Designing an antibody Fv against a Pontibacter STAS/SEC14 domain-containing protein

A tyrosine on one of the target's strands is the landmark of this site, offering a broad aromatic face among charged and polar neighbours. From there the site runs across helices bearing alanine, isoleucine and leucine, edged by lysines. All structures here are computed, and every binding change reflects a model's judgement of the interface, with nothing measured.

Target: MHLASQHNFQLQTVYEDEYLKVEIDEKQSFIYVEWYKHPSSDKFRQLFQKLAAITIDNKIEYWLSDARAIHYLEFSDQNWLLQTVAPLLKKSTLKKFARVTTKEGLALMDATRIYSGIEQQRDFEVKTKFELFISKEAALDWLYDGDYH

Starting Fv: VH: DVQLQESGPSLVKPSQTLSLTCSVTGDSVDSNFWSWIRKFPGNRLEYMGYVFDERIKYYNPSLKSRISITRDTSKNQYYLDLNSVTTEDTATYYCANLGLQYWGQGTLVTVSA VL: DIVLTQSPATLSVTPGNSVSLSCRASQSVSVMLHWYQQKSHESPRLLIKYVSRRLSGIPSRFRGRGRGTRFRLSINSVETEDFGMYFCQQGYQLPLTFGGGTKLEIK

Structure prediction before any mutation:
Amino acid sequence: MHLASQHNFQLQTVYEDEYLKVEIDEKQSFIYVEWYKHPSSDKFRQLFQKLAAITIDNKIEYWLSDARAIHYLEFSDQNWLLQTVAPLLKKSTLKKFARVTTKEGLALMDATRIYSGIEQQRDFEVKTKFELFISKEAALDWLYDGDYH
Amino acid sequence: DVQLQESGPSLVKPSQTLSLTCSVTGDSVDSNFWSWIRKFPGNRLEYMGYVFDERIKYYNPSLKSRISITRDTSKNQYYLDLNSVTTEDTATYYCANLGLQYWGQGTLVTVSA
Amino acid sequence: DIVLTQSPATLSVTPGNSVSLSCRASQSVSVMLHWYQQKSHESPRLLIKYVSRRLSGIPSRFRGRGRGTRFRLSINSVETEDFGMYFCQQGYQLPLTFGGGTKLEIK
């Protein structure tokens, strides 16, 4: 099923390599990231910095990450995200971040630690809502339910 | 709409520090990545670096020991300091966002004795 | 650093004719290749980002294509306002780098 046909997206590929594809729809303030395979820590950090820069520069409000190919993130990478991503999200327009993972990925709890850590930072004004899903359809429904508390 | 404007001296002597200011309107300096770029005589463009905050910065390795990019959120400005300049630093200097979509008008800085 | 090589250095054209400008990268930059126009005494103007995405207000006669290491900017039916310098720029890795430029001038 093609993502664009589901929600009338007009997606433009803005980056692709052997690890992921990144597409955006500027009019809907939407970024879609499809992970193909798990990168090394160094490559993961480079890619996530690139994703953050794209998100900020394009004033993205909704992020869908299909991360079913991503395994458990090492603690050092989890800590790097908390230390690096939280300041960026504090200053961003990002309203909702949805990660699609596997049932096994839910059990590993790495994303939950990162999300809880970001939300608990008293570094003020991180208003982004984070949720985990096992299907893209459920994630898209949540992103576009209109609930922006 | 985002607008950027460079200001600073047009003439700097060798061995001194080149200091430029970028004033940002239409966006907060605190909410984006902000860059400096320069264009040498002969149309060669060089990316110099960016600042996001006090911790998240990048400097082109060709300039690393000489360059500093800082910001002042209360004035909505960010700054370039380039130490120990030579005549080879004569260029038009631009401020821009990281995506290089919004540019200042550029300011020519001549380094000469 | 990723080197971007633009050719030709100068392209002379009569208005109404079409041209194609080349940009070659020393290594793959995926689709993170952007095109700028710079007229005399002006700052660079972003025309096309991510190879083919025209910014708002850019005429449809400007078209980009390519992927990886080879990219082209086409201008169909060149108009007098199109003369100036054209640069490609890669956003794939730091430092961001620019091509040496192509000067588009009236024949």
């Amino acid at each position: 099923m093609h993502l664009a046909s589901q929600h009338n997206f007009q997606l433009q590929t803005v980056y692709e390599d052997e690890y992921l594809k990144v597409e955006i729809d500027e009019k809907q303030s939407f970024i879609y990231v499809e992970w193909y395979k798990h990168p090394s820590s160094d490559k993961f950090r480079q890619l996530f910095q690139k994703l953050a820069a794209i998100t900020i520069d394009n004033k993205i409000e909704y992020w869908l990450s299909d991360a079913r190919a991503i395994h458990y993130l090492e603690f050092s990478d989890q800590n790097w995200l908390l230390q690096t991503v939280a300041p960026l999200l504090k200053k961003s327009t990002l309203k909702k971040f949805a990660r699609v993972t596997t049932k096994e990925g839910l059990a590993l709890m790495d994303a939950t630690r990162i999300y809880s850590g970001i939300e608990q930072q008293r570094d003020f004004e991180v208003k982004t809502k984070f949720e985990l899903f096992i299907s893209k359809e459920a994630a898209l429904d949540w992103l576009y339910d209109g609930d922006y508390h | 709409d985002v607008q950027l404007q460079e200001s600073g001296p047009s003439l700097v002597k060798p061995s001194q520090t080149l200091s430029l200011t970028c004033s940002v309107t239409g966006d907060s300096v605190d909410s984006n990545f902000w860059s400096w770029i320069r264009k040498f005589p002969g149309n060669r463009l060089e990316y110099m670096g960016y600042v996001f905050d006090e911790r998240i910065k990048y400097y082109n390795p060709s300039l690393k020991s000489r360059i500093s990019i800082t910001r002042d959120t209360s004035k909505n400005q960010y700054y370039l300091d380039l130490n120990s300049v030579t005549t080879e630093d004569t260029a038009t200097y631009y401020c821009a966002n990281l995506g290089l979509q919004y540019w200042g008008q550029g300011t020519l800085v001549t380094v000469s004795a | 650093d990723i080197v971007l090589t633009q050719s030709p250095a100068t392209l002379s054209v009569t208005p109404g004719n079409s041209v194609s400008l080349s940009c070659r990268a020393s290594q793959s930059v995926s689709v993170m290749l952007h095109w700028y126009q710079q007229k005399s005494h002006e700052s660079p103007r972003l025309l096309i980002k991510y190879v083919s995405r025209r910014l708002s207000g850019i005429p449809s006669r400007f078209r980009g294509r390519g992927r990886g290491t080879r990219f082209r900017l086409s201008i169909n039916s060149v108009e007098t306002e199109d003369f100036g310098m054209y640069f490609c720029q890669q956003g794939y890795q730091l430092p961001l780098t620019f091509g040496g430029g192509t000067k588009l001038e009236i024949k």

Numbering is sequential along each chain. Binder residues are marked heavy or light, and all others are the target's. At the start, the light chain covers Y15 and its strand and forms salt bridges with E16 and E26. The heavy chain lies against I56 and L88, pairs aspartates with K59 and K91, and hydrogen-bonds to D57. This design is the first running best.

Carrying heavy R55A/light S30G, the binder is predicted to fall far short of the running best. Heavy R55, in CDR-H2, hydrogen-bonds to the backbone of Q83, while light S30, in CDR-L1, rests on Y15 and bonds to the backbone of E16. Neither replacement has a polar side chain to offer. The model cannot place the variant reliably, so its new contacts are unknown.

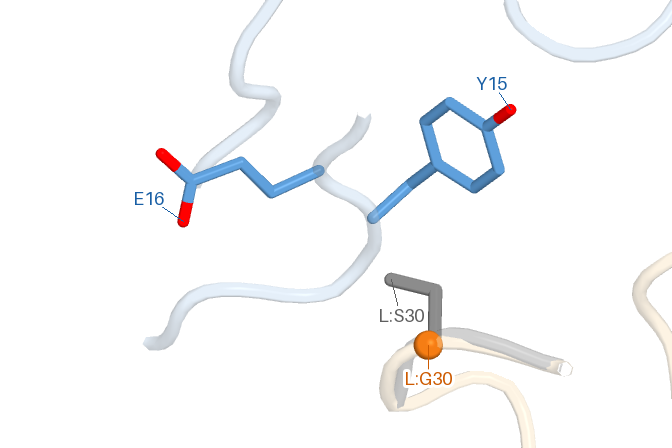
Light S30G near target Y15 and E16, overlaid on the earlier pose, with the old side chain gray, the new one orange and the target blue. Dashes in these pictures mark polar contacts in a single prediction; the text counts only contacts that most of the models share.

The heavy S31E/light G91L variant is predicted to bind much less strongly. Heavy S31 only grazes I56 and K91, and light G91, in CDR-L3, only grazes K50. Both swaps add bulk close to the target, so crowding is a possible cause, though no dependable pose emerges to show it.

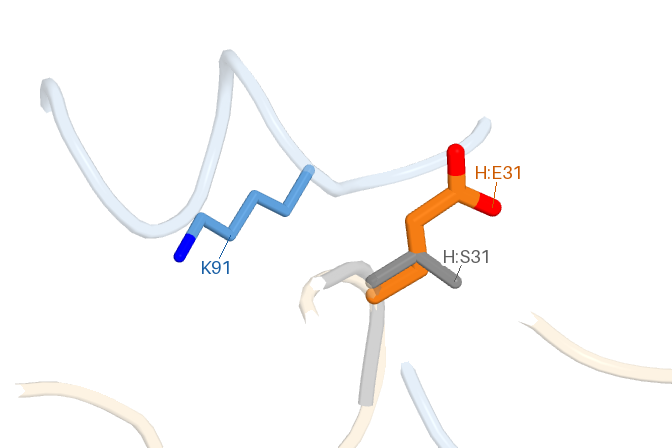
Heavy S31E with target K91.

After light S30Y/S52R, the binder is expected to hold the target far more loosely than the running best does. A large ring replaces the serine lying against Y15 and E16, and a long cation replaces one that skims Q12. The ring may not fit there, but the docking is too uncertain to say.

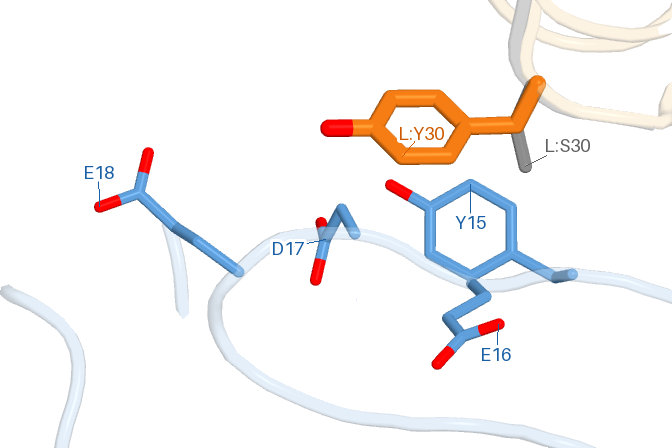
Light S30Y, overlaid on the earlier pose, near target Y15, E16, D17 and E18.

Taken together, heavy I56F/light S30G appear in the model to disfavor binding strongly. Heavy I56, which leans on L88, becomes aromatic, and light position 30 again loses its hydroxyl. No settled complex results. Changing light S30 is a recurring suspect, although each attempt includes another swap.

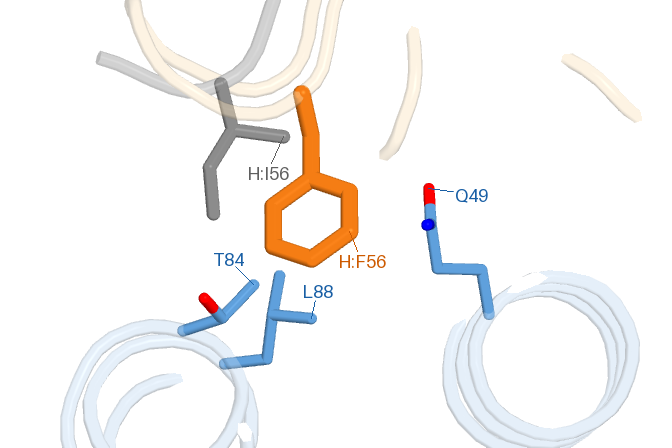
Heavy I56F with target Q49, T84 and L88.

Judged against the running best, the heavy S31D/F52Q variant's predicted hold is far looser. The ring of heavy F52 covers P87, L88 and K91, and polar glutamine is probably a poor substitute on that largely nonpolar surface. The aspartate adds charge near I56 and K91. Without a trustworthy pose, their effects cannot be separated.

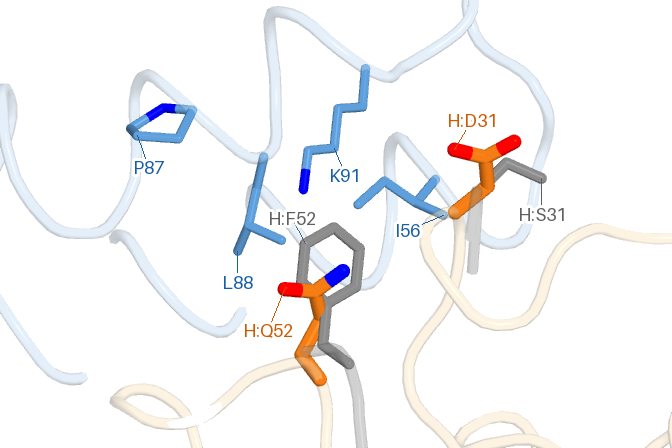
Heavy F52Q and S31D with target I56, P87, L88 and K91.

Were the binder to take on heavy D30S/F33S/D53S and light Y92S, the predicted result would be a large loss of binding. The serines remove heavy D30's salt bridge to K91, heavy F33's cover over I56 and L88, heavy D53's faint touch on P87, and light Y92's ring against Y15. Stripping both chains at once plausibly explains why the model finds no clear placement.

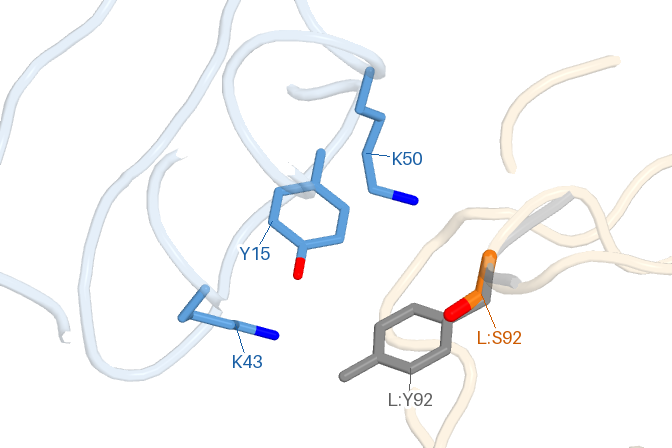
Light Y92S, overlaid on the earlier pose, near target Y15, K43 and K50.

With heavy D53N/R55E/I56L and light Q93E, the binder greatly underperforms the running best in the prediction. In CDR-H2, the swaps neutralize an acid near P87, reverse the charge that meets Q83's backbone, and reshape the contact with L88. Light Q93 has no lasting contact to lose. Glutamate cannot donate arginine's hydrogen bond, but the unresolved pose leaves the cause open.

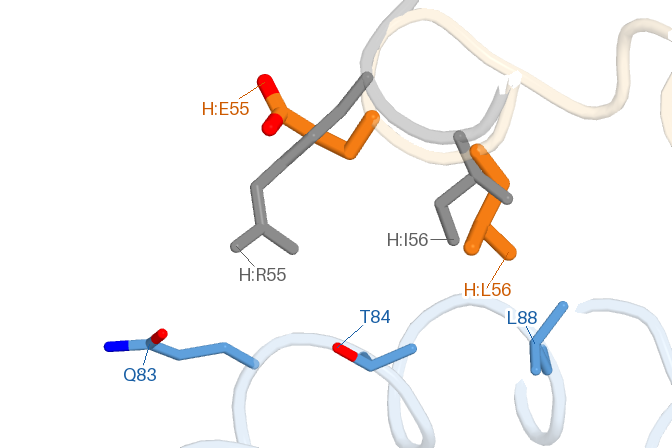
Heavy I56L and R55E, overlaid on the earlier pose, near target Q83, T84 and L88.

The heavy D27N/D30S/F52W plus light S52A variant is expected to bind far less strongly. It gives up the salt bridges to K59 and K91, enlarges the ring over L88, and trims a serine near Q12. Lost charge pairing is a reasonable guess at the cause, since the model offers no reliable complex.

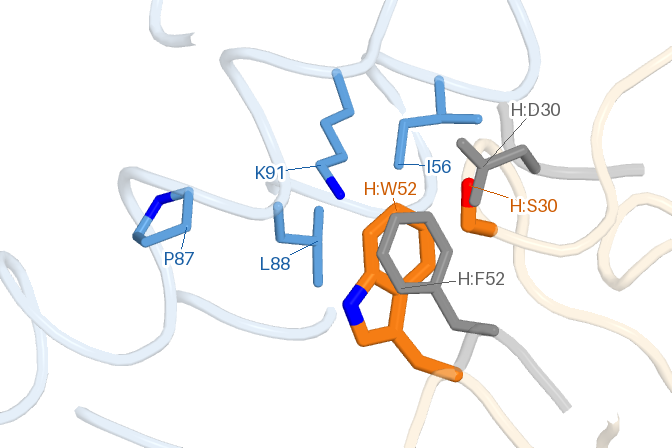
Heavy F52W and D30S with target I56, P87, L88 and K91.

Following heavy D30Y/light Y92I, the modelled grip is much looser than the running best's. Tyrosine cannot replace heavy D30's charge opposite K91. Isoleucine keeps the backbone that light Y92 uses to bond with K50, but lacks its flat face for Y15. Either loss could matter, and the variant's position on the target is uncertain.

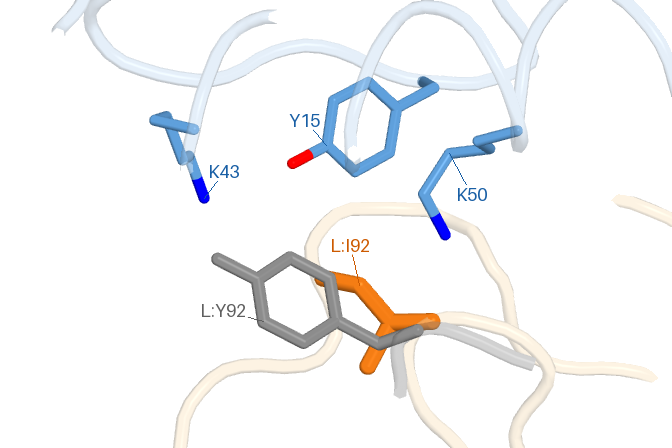
Light Y92I with target Y15, K43 and K50.

As a set, heavy S31W/I56V and light V31E/Y50S are predicted to work heavily against binding. The heavy chain gains a bulky ring near K91 and shortens its contact with L88. Light V31, on T13 and V14, becomes charged, and light Y50 loses the ring that lies on V14. The strand may be left poorly covered, though no credible pose confirms this.

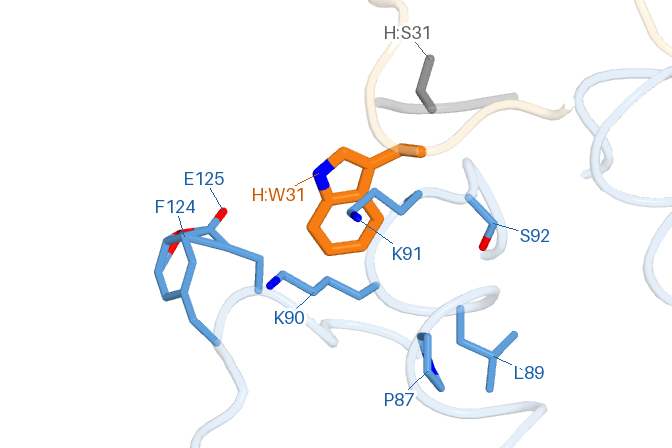
Heavy S31W, overlaid on the earlier pose, near target P87, K90, K91 and F124.

Next to the running best, heavy N32E/F33L/G99F with light G91K has a far looser computed hold. Heavy N32 and G99 both skirt D57, where an added acid could be repelled and a ring could crowd. Heavy F33 becomes smaller over I56 and L88, and light position 91 brings a positive charge toward K50. These remain possibilities, as the docking is unresolved.

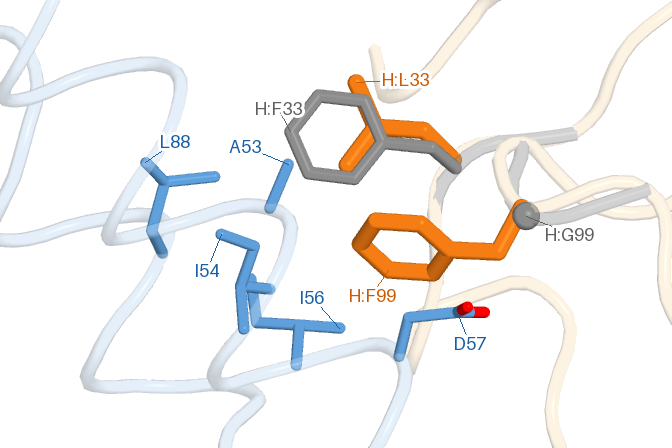
Heavy F33L and G99F, overlaid on the earlier pose, near target A53, I56, D57 and L88.

Adopting heavy I56Q and light M32L/R53Y/Y92T would bring a large predicted loss of binding. Heavy position 56 turns polar beside L88. Light M32 and Y92, both against Y15, change shape, and light R53 gives up its salt bridge to E26. Again there is no dependable pose, and the starting design remains the running best.

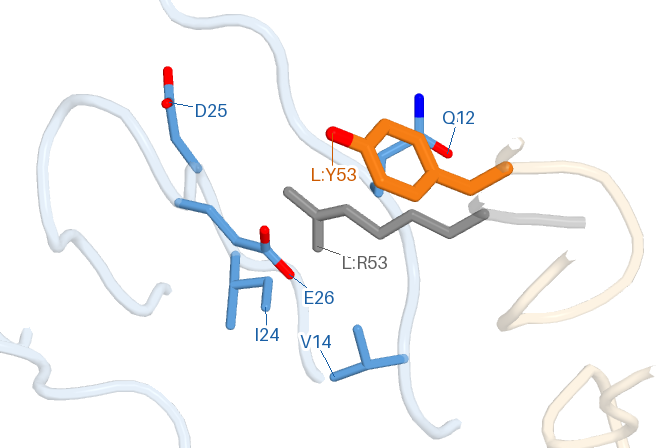
Light R53Y with target Q12, V14 and E26.

Carrying heavy N32G/L98Y, the binder is predicted to outperform the running best. Heavy L98, in CDR-H3, only brushes A53, whereas tyrosine lies against both A53 and D57. Heavy N32 skims I56, D57 and K59, and glycine retains only the touch on I56. Elsewhere, heavy F33 gains A53 and light Y50 gains Q12, while light M32 loses K50. The ring plausibly fills space over the small alanine, perhaps helped by the room glycine leaves. Both swaps are carried forward in the new running best.

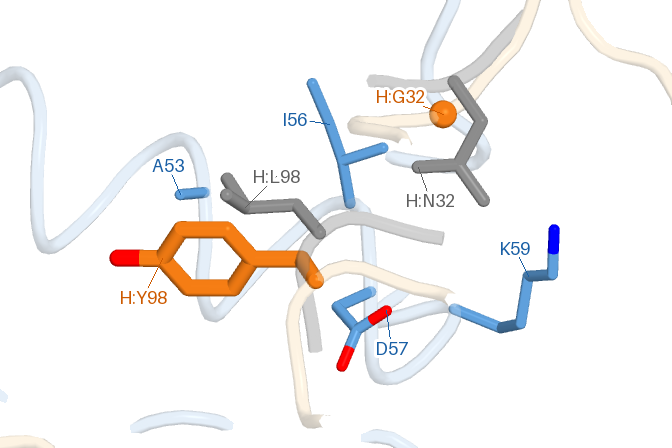
Heavy L98Y and N32G with target A53, I56, D57 and K59.

The heavy F33V/R55G/I56F plus light L96F variant is predicted to bind more strongly than that design. Heavy I56 reaches only L88, but phenylalanine spans Q49, A52, A53 and L88. Valine at heavy 33 keeps A53 and I56 while releasing L88. Heavy R55 by now only skims Q83, T84 and P87, and glycine drops those touches. Heavy D53 gains a salt bridge to K91, and light position 96 has no lasting contact before or after.

Heavy I56F also appears in the variant with light S30G, which is predicted to be much weaker, so its value may depend on its company. One reading is that the smaller valine makes room for the ring, though no swap is isolated. All four are carried forward in the new running best.

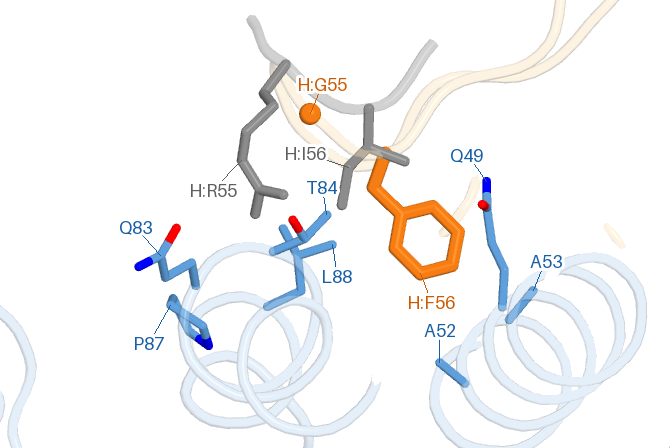
Heavy I56F and R55G with target Q49, A52, A53 and L88.

After heavy G55S/F56L/Y98D/G99F, the binder is expected to hold on far more loosely than the running best does. Heavy F56 and Y98 lose their rings over A53, and an acid replaces the tyrosine beside D57. Heavy G99, whose backbone bonds to D57, becomes bulky. The modelled binder moves to a different pose: heavy L56 meets Y72, heavy D98 touches M109 and bonds to its backbone, and heavy F99 lies on F75, M109 and R113. Heavy position 55 stays out of steady contact. The swaps probably spoil the original fit, and none is kept.

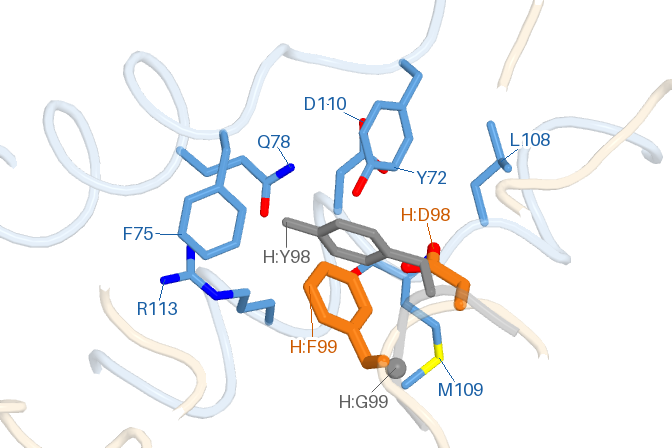
Heavy Y98D and G99F, with the earlier binder overlaid on the new pose, near target Y72, F75, M109 and R113.

The best design overall is the start plus heavy N32G/F33V/R55G/I56F/L98Y and light L96F. It is predicted to bind far better than the start, and the model is confident in its interface.

Final Fv: VH: DVQLQESGPSLVKPSQTLSLTCSVTGDSVDSGVWSWIRKFPGNRLEYMGYVFDEGFKYYNPSLKSRISITRDTSKNQYYLDLNSVTTEDTATYYCANYGLQYWGQGTLVTVSA VL: DIVLTQSPATLSVTPGNSVSLSCRASQSVSVMLHWYQQKSHESPRLLIKYVSRRLSGIPSRFRGRGRGTRFRLSINSVETEDFGMYFCQQGYQLPFTFGGGTKLEIK

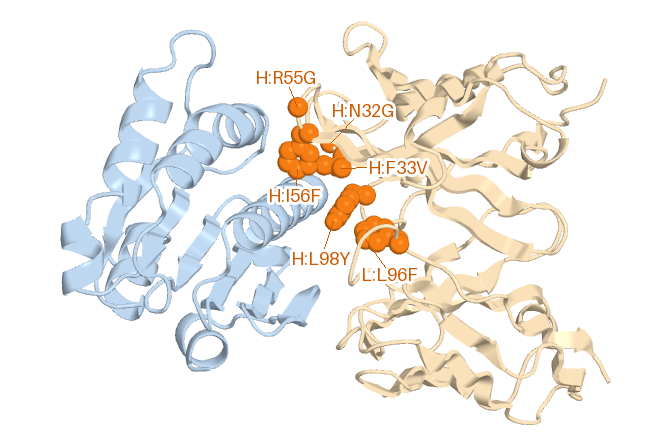
The final complex, with the target pale blue, the binder pale orange and the side chains that differ from the start as orange spheres.

The predictions favor broad nonpolar cover on the target's helices: aromatic rings at heavy 52, 56 and 98 over A52, A53, I56 and L88, with compact neighbours at heavy 32 and 33. Around that patch, the favored design places heavy D27 against K59, heavy D30 and D53 against K91, and hydrogen bonds from heavy N97 and the heavy G99 backbone to D57. On the strands, it keeps light M32 and Y92 on Y15, light V31 on T13, light Y50 on Q12 and V14, and light K49 and R67 opposite E26 and E16.

The predictions disfavor variants that add acids near D57, remove the acid at heavy 30 or the ring at light 92, replace light S30, or enlarge heavy S31, heavy G99 or light G91. Every variant combines swaps, so these preferences are inferred from combinations, and none is established for a single position.